# Mutating a nanobody against an archaeal KaiC-like protein

The target is a KaiC-like domain-containing protein from a Desulfurococcaceae archaeon, possibly one domain of it: MRVISDLRELMEVVYGRDVVLVVISRTGVPEARVLQKTLRRIEEKSRGLVTTVMFLSEELKNDTVTISLFFKGVEVVRQDGIFGNEKKDYEALKWTISSVLNSRGVETPF

The starting binder is a 114-residue nanobody: QVQLVESGGGLVQVGGSLRLSCVVSGSSFEFYTAGWYRQAPGKRREMVADINLLGQPNYAGSVKGRFTISRDNAKKTSYLQMNNVKPEDTGVYYCRLWRGGDYWGQGTQVTVSS

This is the structural model for those sequences.
């Protein structure tokens, strides 16, 4: 899991990896902190297939945590909000990632 | 306080072109998805186009190939270039800025004359 606050660095990761899961949040939001553990688990369970990013900025005006999934540099999923529960959030993200990858002929090791 | 101000609406002939602008103040525009929605009389508001923080656009099928969304982060502005307009493009066009929360402009009227 990478922690990033610069759009240029985010672009480098998104265009440099096949599957990138990005959590976008204002710095210090408690729900984003919960997602750090979830992101580490996703990266581990995907055996490195999914690169995870926590994109944090003090400049965002609201505390809503959002998620983007990028496949081969293209944003294919946008999600507003999270459950705020580690188990529910992990299962929802695992399902979303698997659905996207399976539809594109990519097997996931979940 | 976040404010969105649309401009560039007006009367345009079928087949003509129009450029809408949305200037954003009070936010870090560059971290948000910017979009354009429209509402014709008696219809629901519908998505026209959006552009994410990385500059990747999406379009409604009815405008693909005719409209182009773009953004200028330095000017905190999103643009909708409307080419080859049709009567069904008539409506109030709203800019939207979102990243979790929603911000909407007041709308600008576009009327396509036959």
């Amino acid at each position: 899991m990478r922690v990033i606050s610069d759009l240029r660095e985010l672009m480098e990761v998104v265009y440099g990896r096949d599957v990138v899961l990005v959590v976008i949040s204002r710095t210090g939001v408690p729900e984003a902190r919960v997602l750090q553990k979830t992101l580490r688990r996703i990266e581990e369970k995907s055996r490195g297939l999914v690169t995870t990013v926590m994109f944090l900025s003090e400049e965002l005006k609201n505390d809503t945590v959002t998620i983007s999934l990028f496949f081969k540099g293209v944003e294919v999923v946008r999600q507003d909000g999270i459950f705020g529960n580690e188990k529910k959030d992990y299962e929802a993200l695992k399902w979303t990632i698997s659905s996207v990858l399976n539809s594109r002929g990519v097997e996931t090791p979940f | 306080q976040v404010q969105l101000v649309e401009s560039g609406g007006g009367l345009v002939q079928v087949g003509g072109s129009l450029r809408l602008s949305c200037v954003v103040s009070g936010s870090s525009f560059e971290f948000y998805t910017a979009g354009w929605y429209r509402q014709a009389p008696g219809k629901r508001r519908e998505m026209v186009a959006d552009i994410n923080l990385l500059g990747q656009p999406n379009y409604a099928g009815s405008v693909k190939g005719r409209f182009t969304i773009s953004r200028d982060n330095a000017k905190k502005t999103s643009y909708l270039q409307m080419n080859n307009v049709k009567p069904e493009d008539t409506g109030v066009y709203y800019c939207r800025l979102w990243r979790g929360g929603d911000y909407w402009g007041q709308g600008t009227q576009v009327t396509v004359s036959s």

The site includes a largely hydrophobic helical patch (target L7, L10, M11, V14, Y15), strands carrying both nonpolar and charged residues (I24, F55, F70, E75, R78, D80), and a loop around E59 to N62. Numbering is sequential along each chain, with no antibody scheme applied.

All structures and binding effects here are computed, not measured, and may be mistaken. Every mutation is in the nanobody, and each mutant is built from and compared with the baseline, the best design so far.

## L54I/G100N

L54 in CDR2 rests on target M11, V14 and F70, while the backbone of G100 in CDR3 hydrogen-bonds to target D80. What do isoleucine and asparagine do here?

Result: Predicted binding is weaker, with no reliable placement on the target. Isoleucine's earlier branch may fit poorly, or asparagine may crowd the loop.

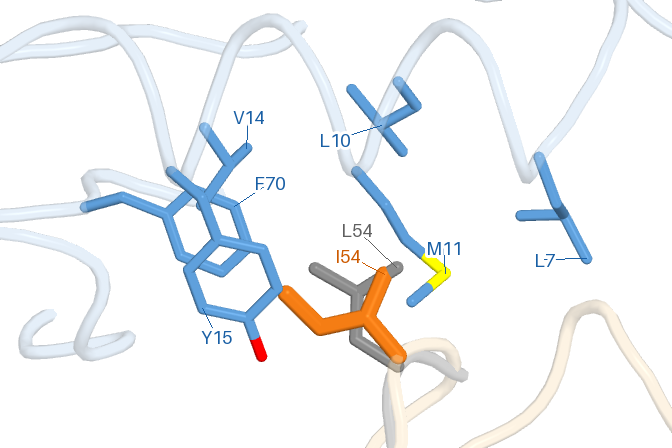
L54I near target M11, V14 and F70, with the old side chain gray, the new one orange and target residues blue. The close-ups each come from a single predicted structure, whose polar contacts are dashed; the description keeps to bonds found in a majority of the models.

## Y32L/L54W

Y32 in CDR1 hydrogen-bonds to the backbone of target K61. What if it becomes leucine while L54, on the helical patch, grows to tryptophan?

Result: The mutant ranks lower, and its position is uncertain. Leucine has no hydroxyl to offer, and tryptophan may be too bulky for the patch.

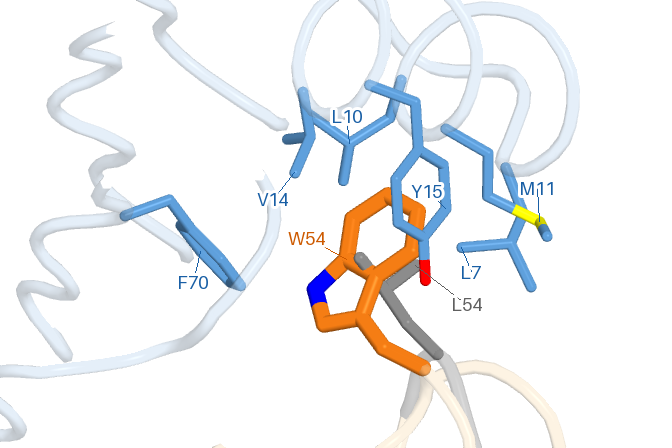
L54W near target M11, V14 and F70.

## T33A/L53D

T33 in CDR1 only grazes target R78, and L53 in CDR2 leans on target L7. How do alanine and aspartate fare?

Result: The pair is predicted to be harmful and yields no dependable complex. Placing a charge against leucine is a plausible cost, though T33A may contribute.

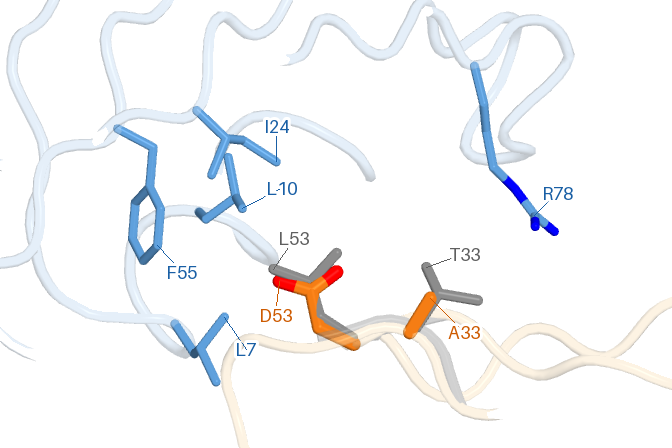
L53D/T33A overlaid on the baseline's pose, near target L7, I24, F55 and R78.

## L53V

Valine is hydrophobic like leucine but one carbon shorter. What happens when it takes over L53's contact with target L7?

Result: L53V is predicted to weaken binding, leaving the docking unresolved. This lone change suggests that the position needs leucine's reach or shape as well as its nonpolar character.

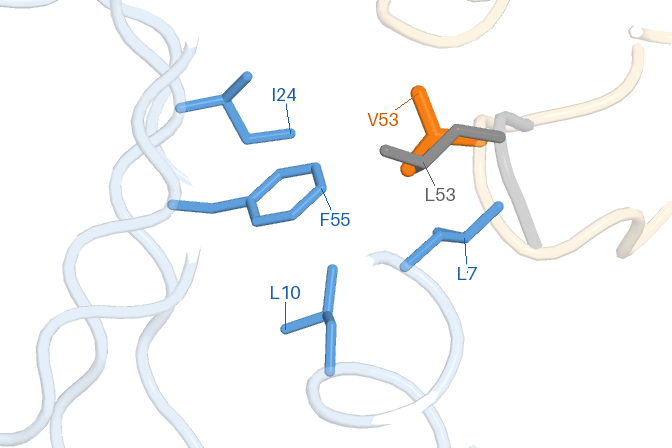
L53V near target L7, L10, I24 and F55.

## W98Y/R99M

In CDR3, W98 lies against target R78 and D80. R99 contacts target I24 and hydrogen-bonds to T66 and, through its backbone, N62. What comes of a smaller ring and an uncharged chain?

Result: Predicted binding is stronger, and this becomes the baseline. Y98 only brushes target R78 and D80, and M99 has no consistent partner, so the contacts don't explain the gain.

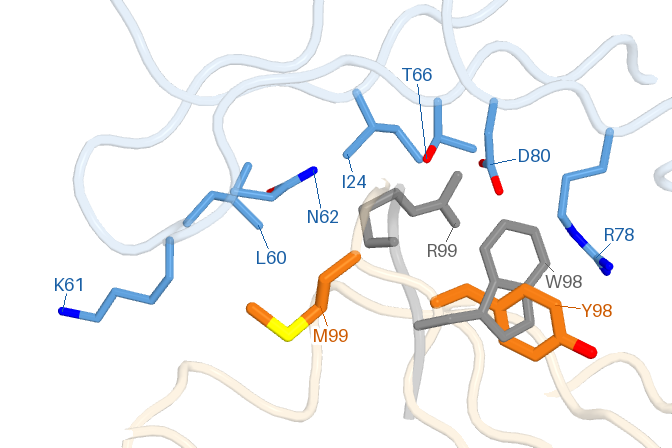
R99M/W98Y near target I24, N62, T66, R78 and D80.

## Y32S/D50S

Y32 now lies on target L60 while still bonding to the K61 backbone. D50 in CDR2 forms a salt bridge with target R78. What if both become serine?

Result: The mutant is expected to be a weaker binder. S32 merely skims target R78, and S50 has no lasting contact. Elsewhere, binder S28 loses target E59 and L53 loses target I24, while F31 and Y98 pick up target R78 and M99 reaches target L60. These gains apparently cannot repay the lost ring and charge pair.

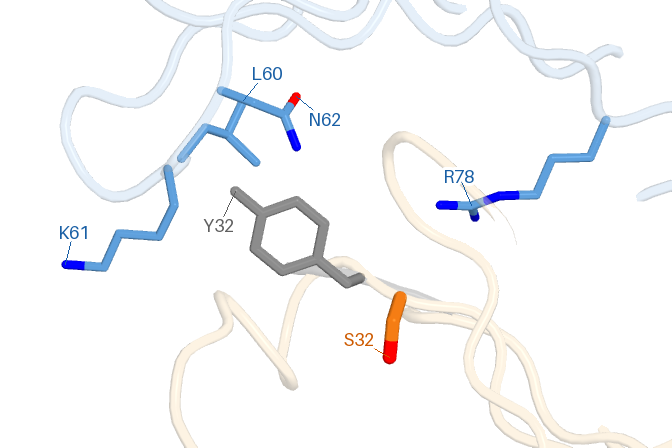
Y32S near target L60, K61, N62 and R78.

## T33Q/N52H

T33 sits at the edge of target R78, and N52 in CDR2 lightly touches target F70, E75 and R78. How do the larger glutamine and histidine perform?

Result: The mutant ranks much lower and has no trustworthy pose. The sparse original contacts say little about why.

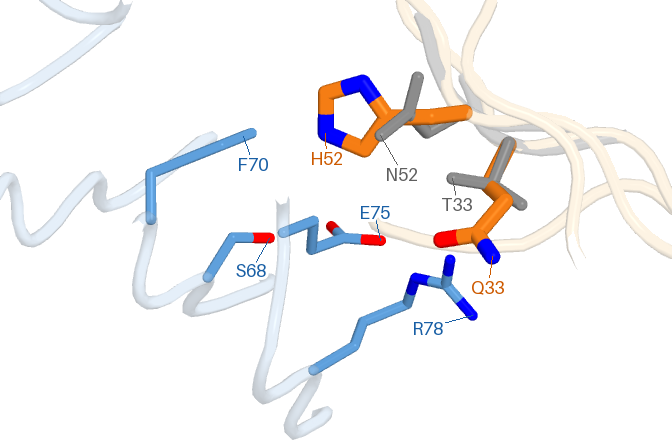
N52H/T33Q overlaid on the baseline's pose, near target S68, F70, E75 and R78.

## M99W/G100F

M99 has no regular partner, and G100 just reaches target N62. What do two aromatic rings bring to CDR3?

Result: Predicted binding is far weaker, without a clear docking position. The rings may overfill the space, or the loop may need glycine's flexibility.

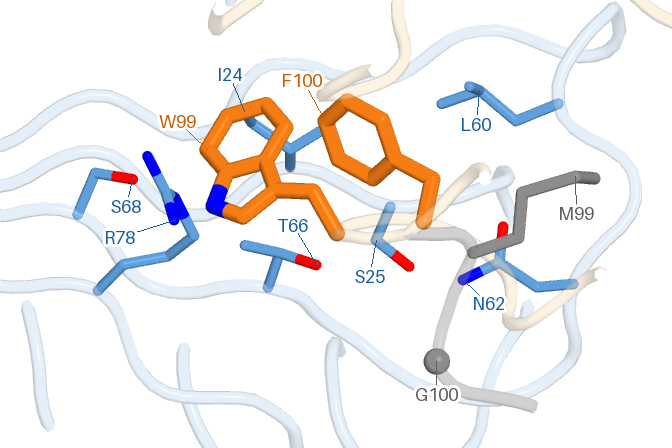
M99W/G100F overlaid on the baseline's pose, near target I24, L60, N62 and T66.

## Y32V

Y32 meets target L60 and the K61 backbone. What is the effect of valine alone?

Result: Y32V is predicted to be harmful, and the complex is poorly defined. Tyrosine's long, flat side chain probably covers this loop in a way a short one cannot.

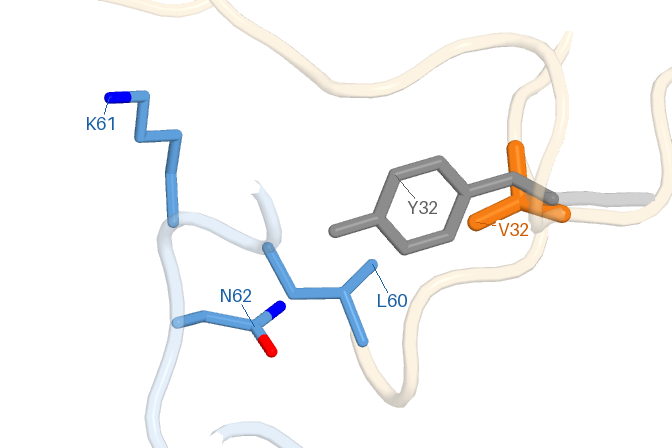
Y32V near target L60, K61 and N62.

## L54Q/Q56A

Beside L54's hydrophobic contacts, Q56 in CDR2 hydrogen-bonds to target Y15 and the backbones of G73 and E75. What follows from glutamine at 54 and alanine at 56?

Result: The pair is predicted to weaken binding sharply, and no convincing pose emerges. It likely costs twice, putting a polar group on a greasy patch and removing a hydrogen-bonding amide.

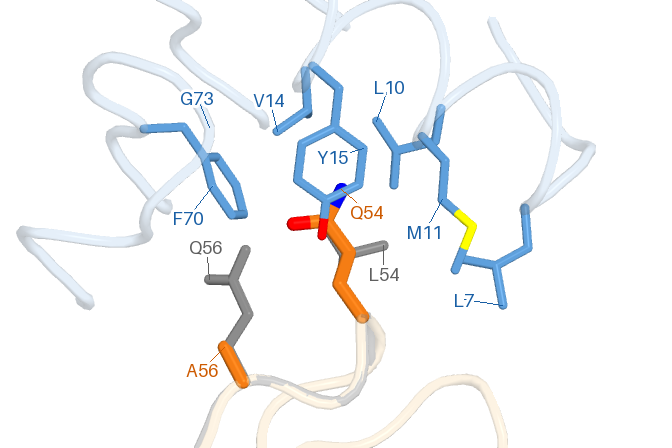
L54Q/Q56A overlaid on the baseline's pose, near target M11, V14, Y15, F70 and G73.

## F31Y/T33K

F31 in CDR1 nestles against target F55, S57, E59 and L60, and T33 is close to target R78. How are an added hydroxyl and a lysine received?

Result: The mutant ranks far lower, with its placement in doubt. The hydroxyl may lack room, or the lysine may be repelled by target R78.

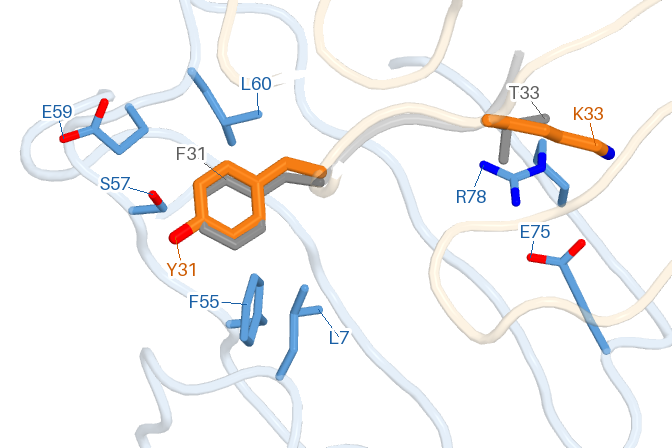
F31Y/T33K near target F55, E59, L60, E75 and R78.

## N52D/G100S

N52 borders target F70, E75 and R78, and G100 borders target N62. What do an acid and a small polar side chain change?

Result: This is expected to be a much weaker binder, and its pose is unreliable. Aspartate might repel target E75, or serine might restrict CDR3.

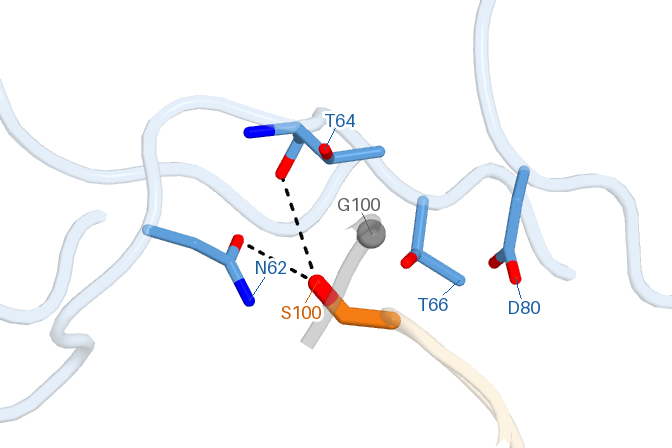
G100S near target N62, T64, T66 and D80.

## S28N/Y98V

S28 in CDR1 sits against target E59 and hydrogen-bonds to it, while Y98 brushes target R78 and D80. What about asparagine and valine?

Result: Predicted binding is weaker, with no settled orientation. Asparagine may be too large beside the target loop, or the ring at 98 may matter more than its light contacts imply.

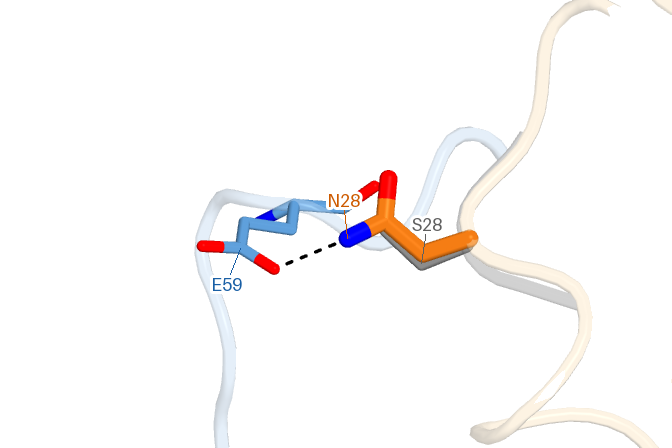
S28N near target E59.

## T33Y

T33 still makes only glancing contact with target R78. What does tyrosine do in its place?

Result: T33Y is predicted to strengthen binding and joins the baseline. Y33 hydrogen-bonds to target S68 and E75 and lies against E75 and R78, while binder G100 gains a backbone hydrogen bond to target N62. A rigid ring with a polar tip seems to suit these strands, which threonine could hardly reach.

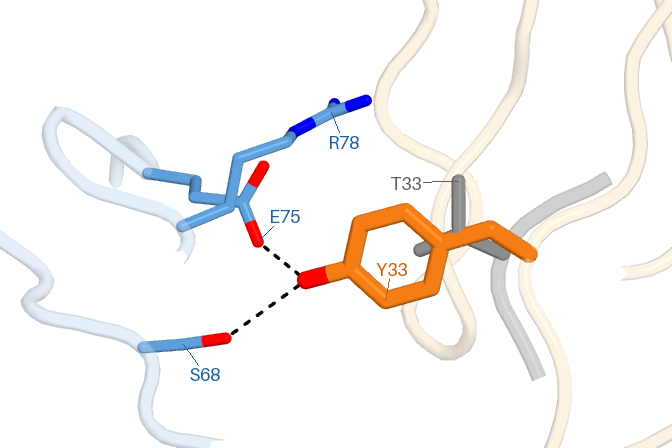
T33Y near target S68, E75 and R78.

## Y32N/Y103L

Y32 holds target L60 and the K61 backbone, and Y103 in CDR3 skims target K61 and N62. What happens with asparagine and leucine instead?

Result: The pair is predicted to be very harmful, and the nanobody cannot be placed with confidence. Losing the ring at 32 probably contributes, as with Y32V, but Y103L's share is unknown.

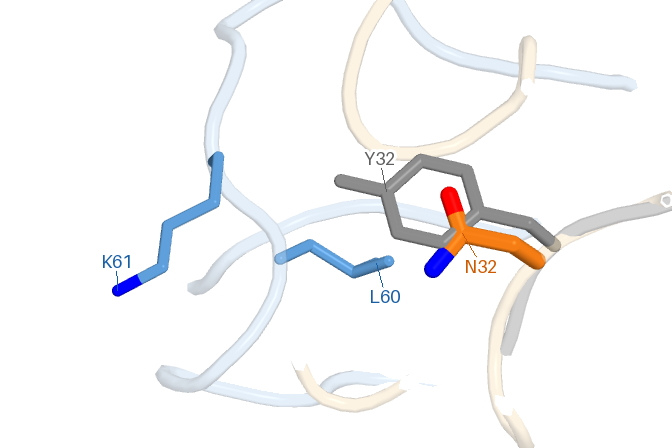
Y32N near target L60 and K61.

## E30M/Q56Y

E30 in CDR1 scarcely reaches target L7, while Q56 bonds to target Y15, G73 and E75. How do methionine and tyrosine compare?

Result: Predicted binding is much weaker, and the pose is ambiguous. Tyrosine probably cannot reproduce the hydrogen bonds of glutamine's amide, though E30M may also cost something.

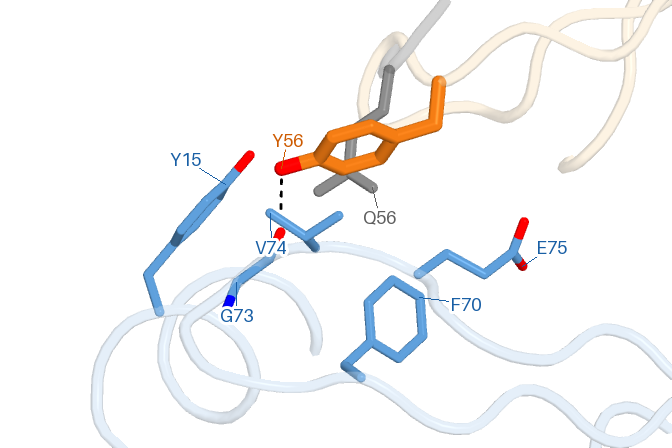
Q56Y near target Y15, F70, G73 and E75.

## G26D/A34V

In CDR1, G26 grazes target K61 and A34 has no steady partner. What do aspartate and valine contribute?

Result: The pair is predicted to be helpful and is carried forward. D26 forms a salt bridge with target K61, while V34 stays out of the interface. Binder S28 gains contact with target L60, L53 with target F55, and G100 bonds to target D80, but the S28 and Y32 hydrogen bonds disappear. The salt bridge is a likely benefit, though V34 could help indirectly.

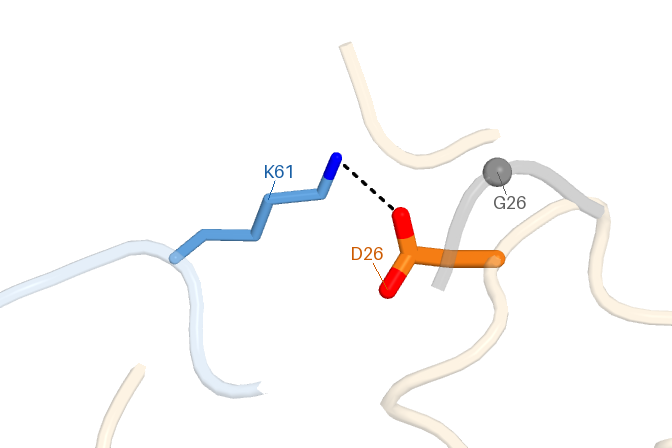
G26D near target K61.

## N52D/G100W

N52 remains at the fringe of target F70, E75 and R78, and G100's backbone now bonds to target N62 and D80. What is the effect of aspartate with tryptophan?

Result: The mutant ranks much lower and lacks a credible pose. Tryptophan could displace the bonded backbone, but N52D, shared with an earlier steep drop, is also a suspect.

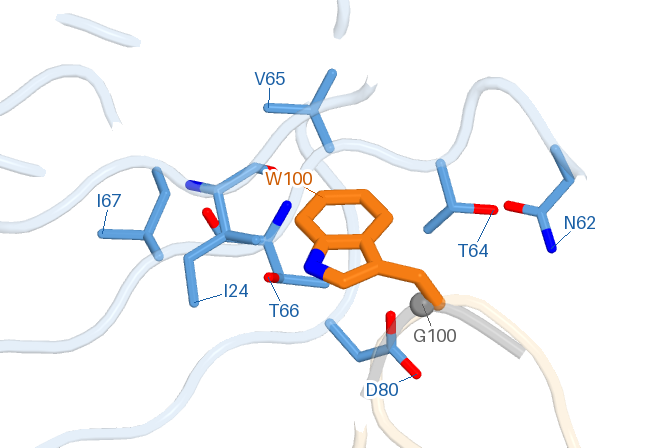
G100W overlaid on the baseline's pose, near target N62, T64, T66 and D80.

## S28N/D50N

S28 tucks against target E59 and L60, and D50 pairs with target R78. What if both become asparagine?

Result: The pair is predicted to weaken binding greatly, leaving the complex uncertain. N50 lacks the charge for a salt bridge, and N28 may crowd the target loop.

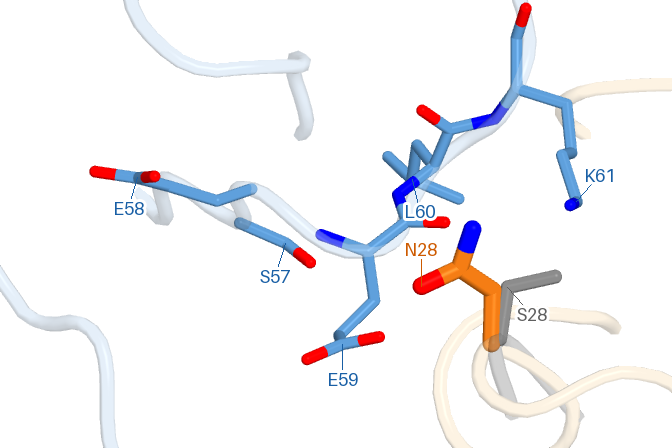
S28N overlaid on the baseline's pose, near target S57, E59, L60 and K61.

## The final design

The best design carries G26D/T33Y/A34V/W98Y/R99M: QVQLVESGGGLVQVGGSLRLSCVVSDSSFEFYYVGWYRQAPGKRREMVADINLLGQPNYAGSVKGRFTISRDNAKKTSYLQMNNVKPEDTGVYYCRLYMGGDYWGQGTQVTVSS

Its predicted binding is far stronger than the starting design's, with moderate confidence in the modelled interface. Here binder Y98 hydrogen-bonds to target R78, and M99 lies along target T66, R78, Q79 and D80.

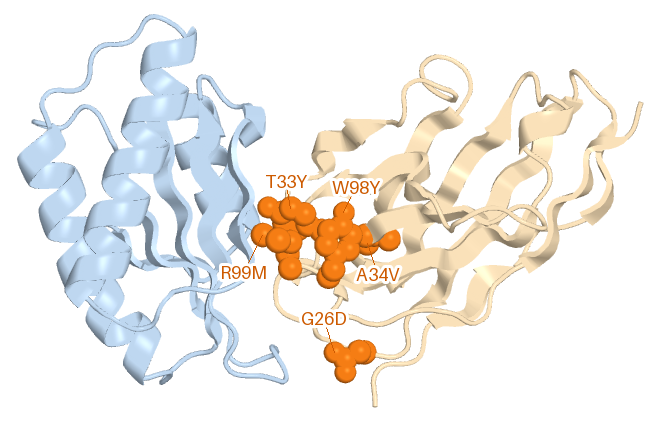
The final complex, with the target pale blue, the binder pale orange and side chains that differ from the start as orange spheres.

## What this target wants

On the hydrophobic side, the predictions favor leucines at binder 53 and 54, covering target L7, I24 and F55 and target L10, M11, V14 and F70, with Q56 hydrogen-bonding alongside. At the target's loop, they favor small S28, aromatic F31 and Y32, and an acid at 26 facing target K61. On the strands, they favor Y33 reaching target S68 and E75, D50 pairing with target R78, Y98 with M99, and glycine at 100, whose backbone bonds to target N62 and D80.

The clearest evidence comes from single mutations, which favor tyrosine at 33 and argue against shortening Y32 or L53 to valine. Paired mutations suggest, less firmly, avoiding polar residues at 53 and 54, lysine at 33, loss of the charge at 50, replacement of N52 or Q56, and any added side chain at 100.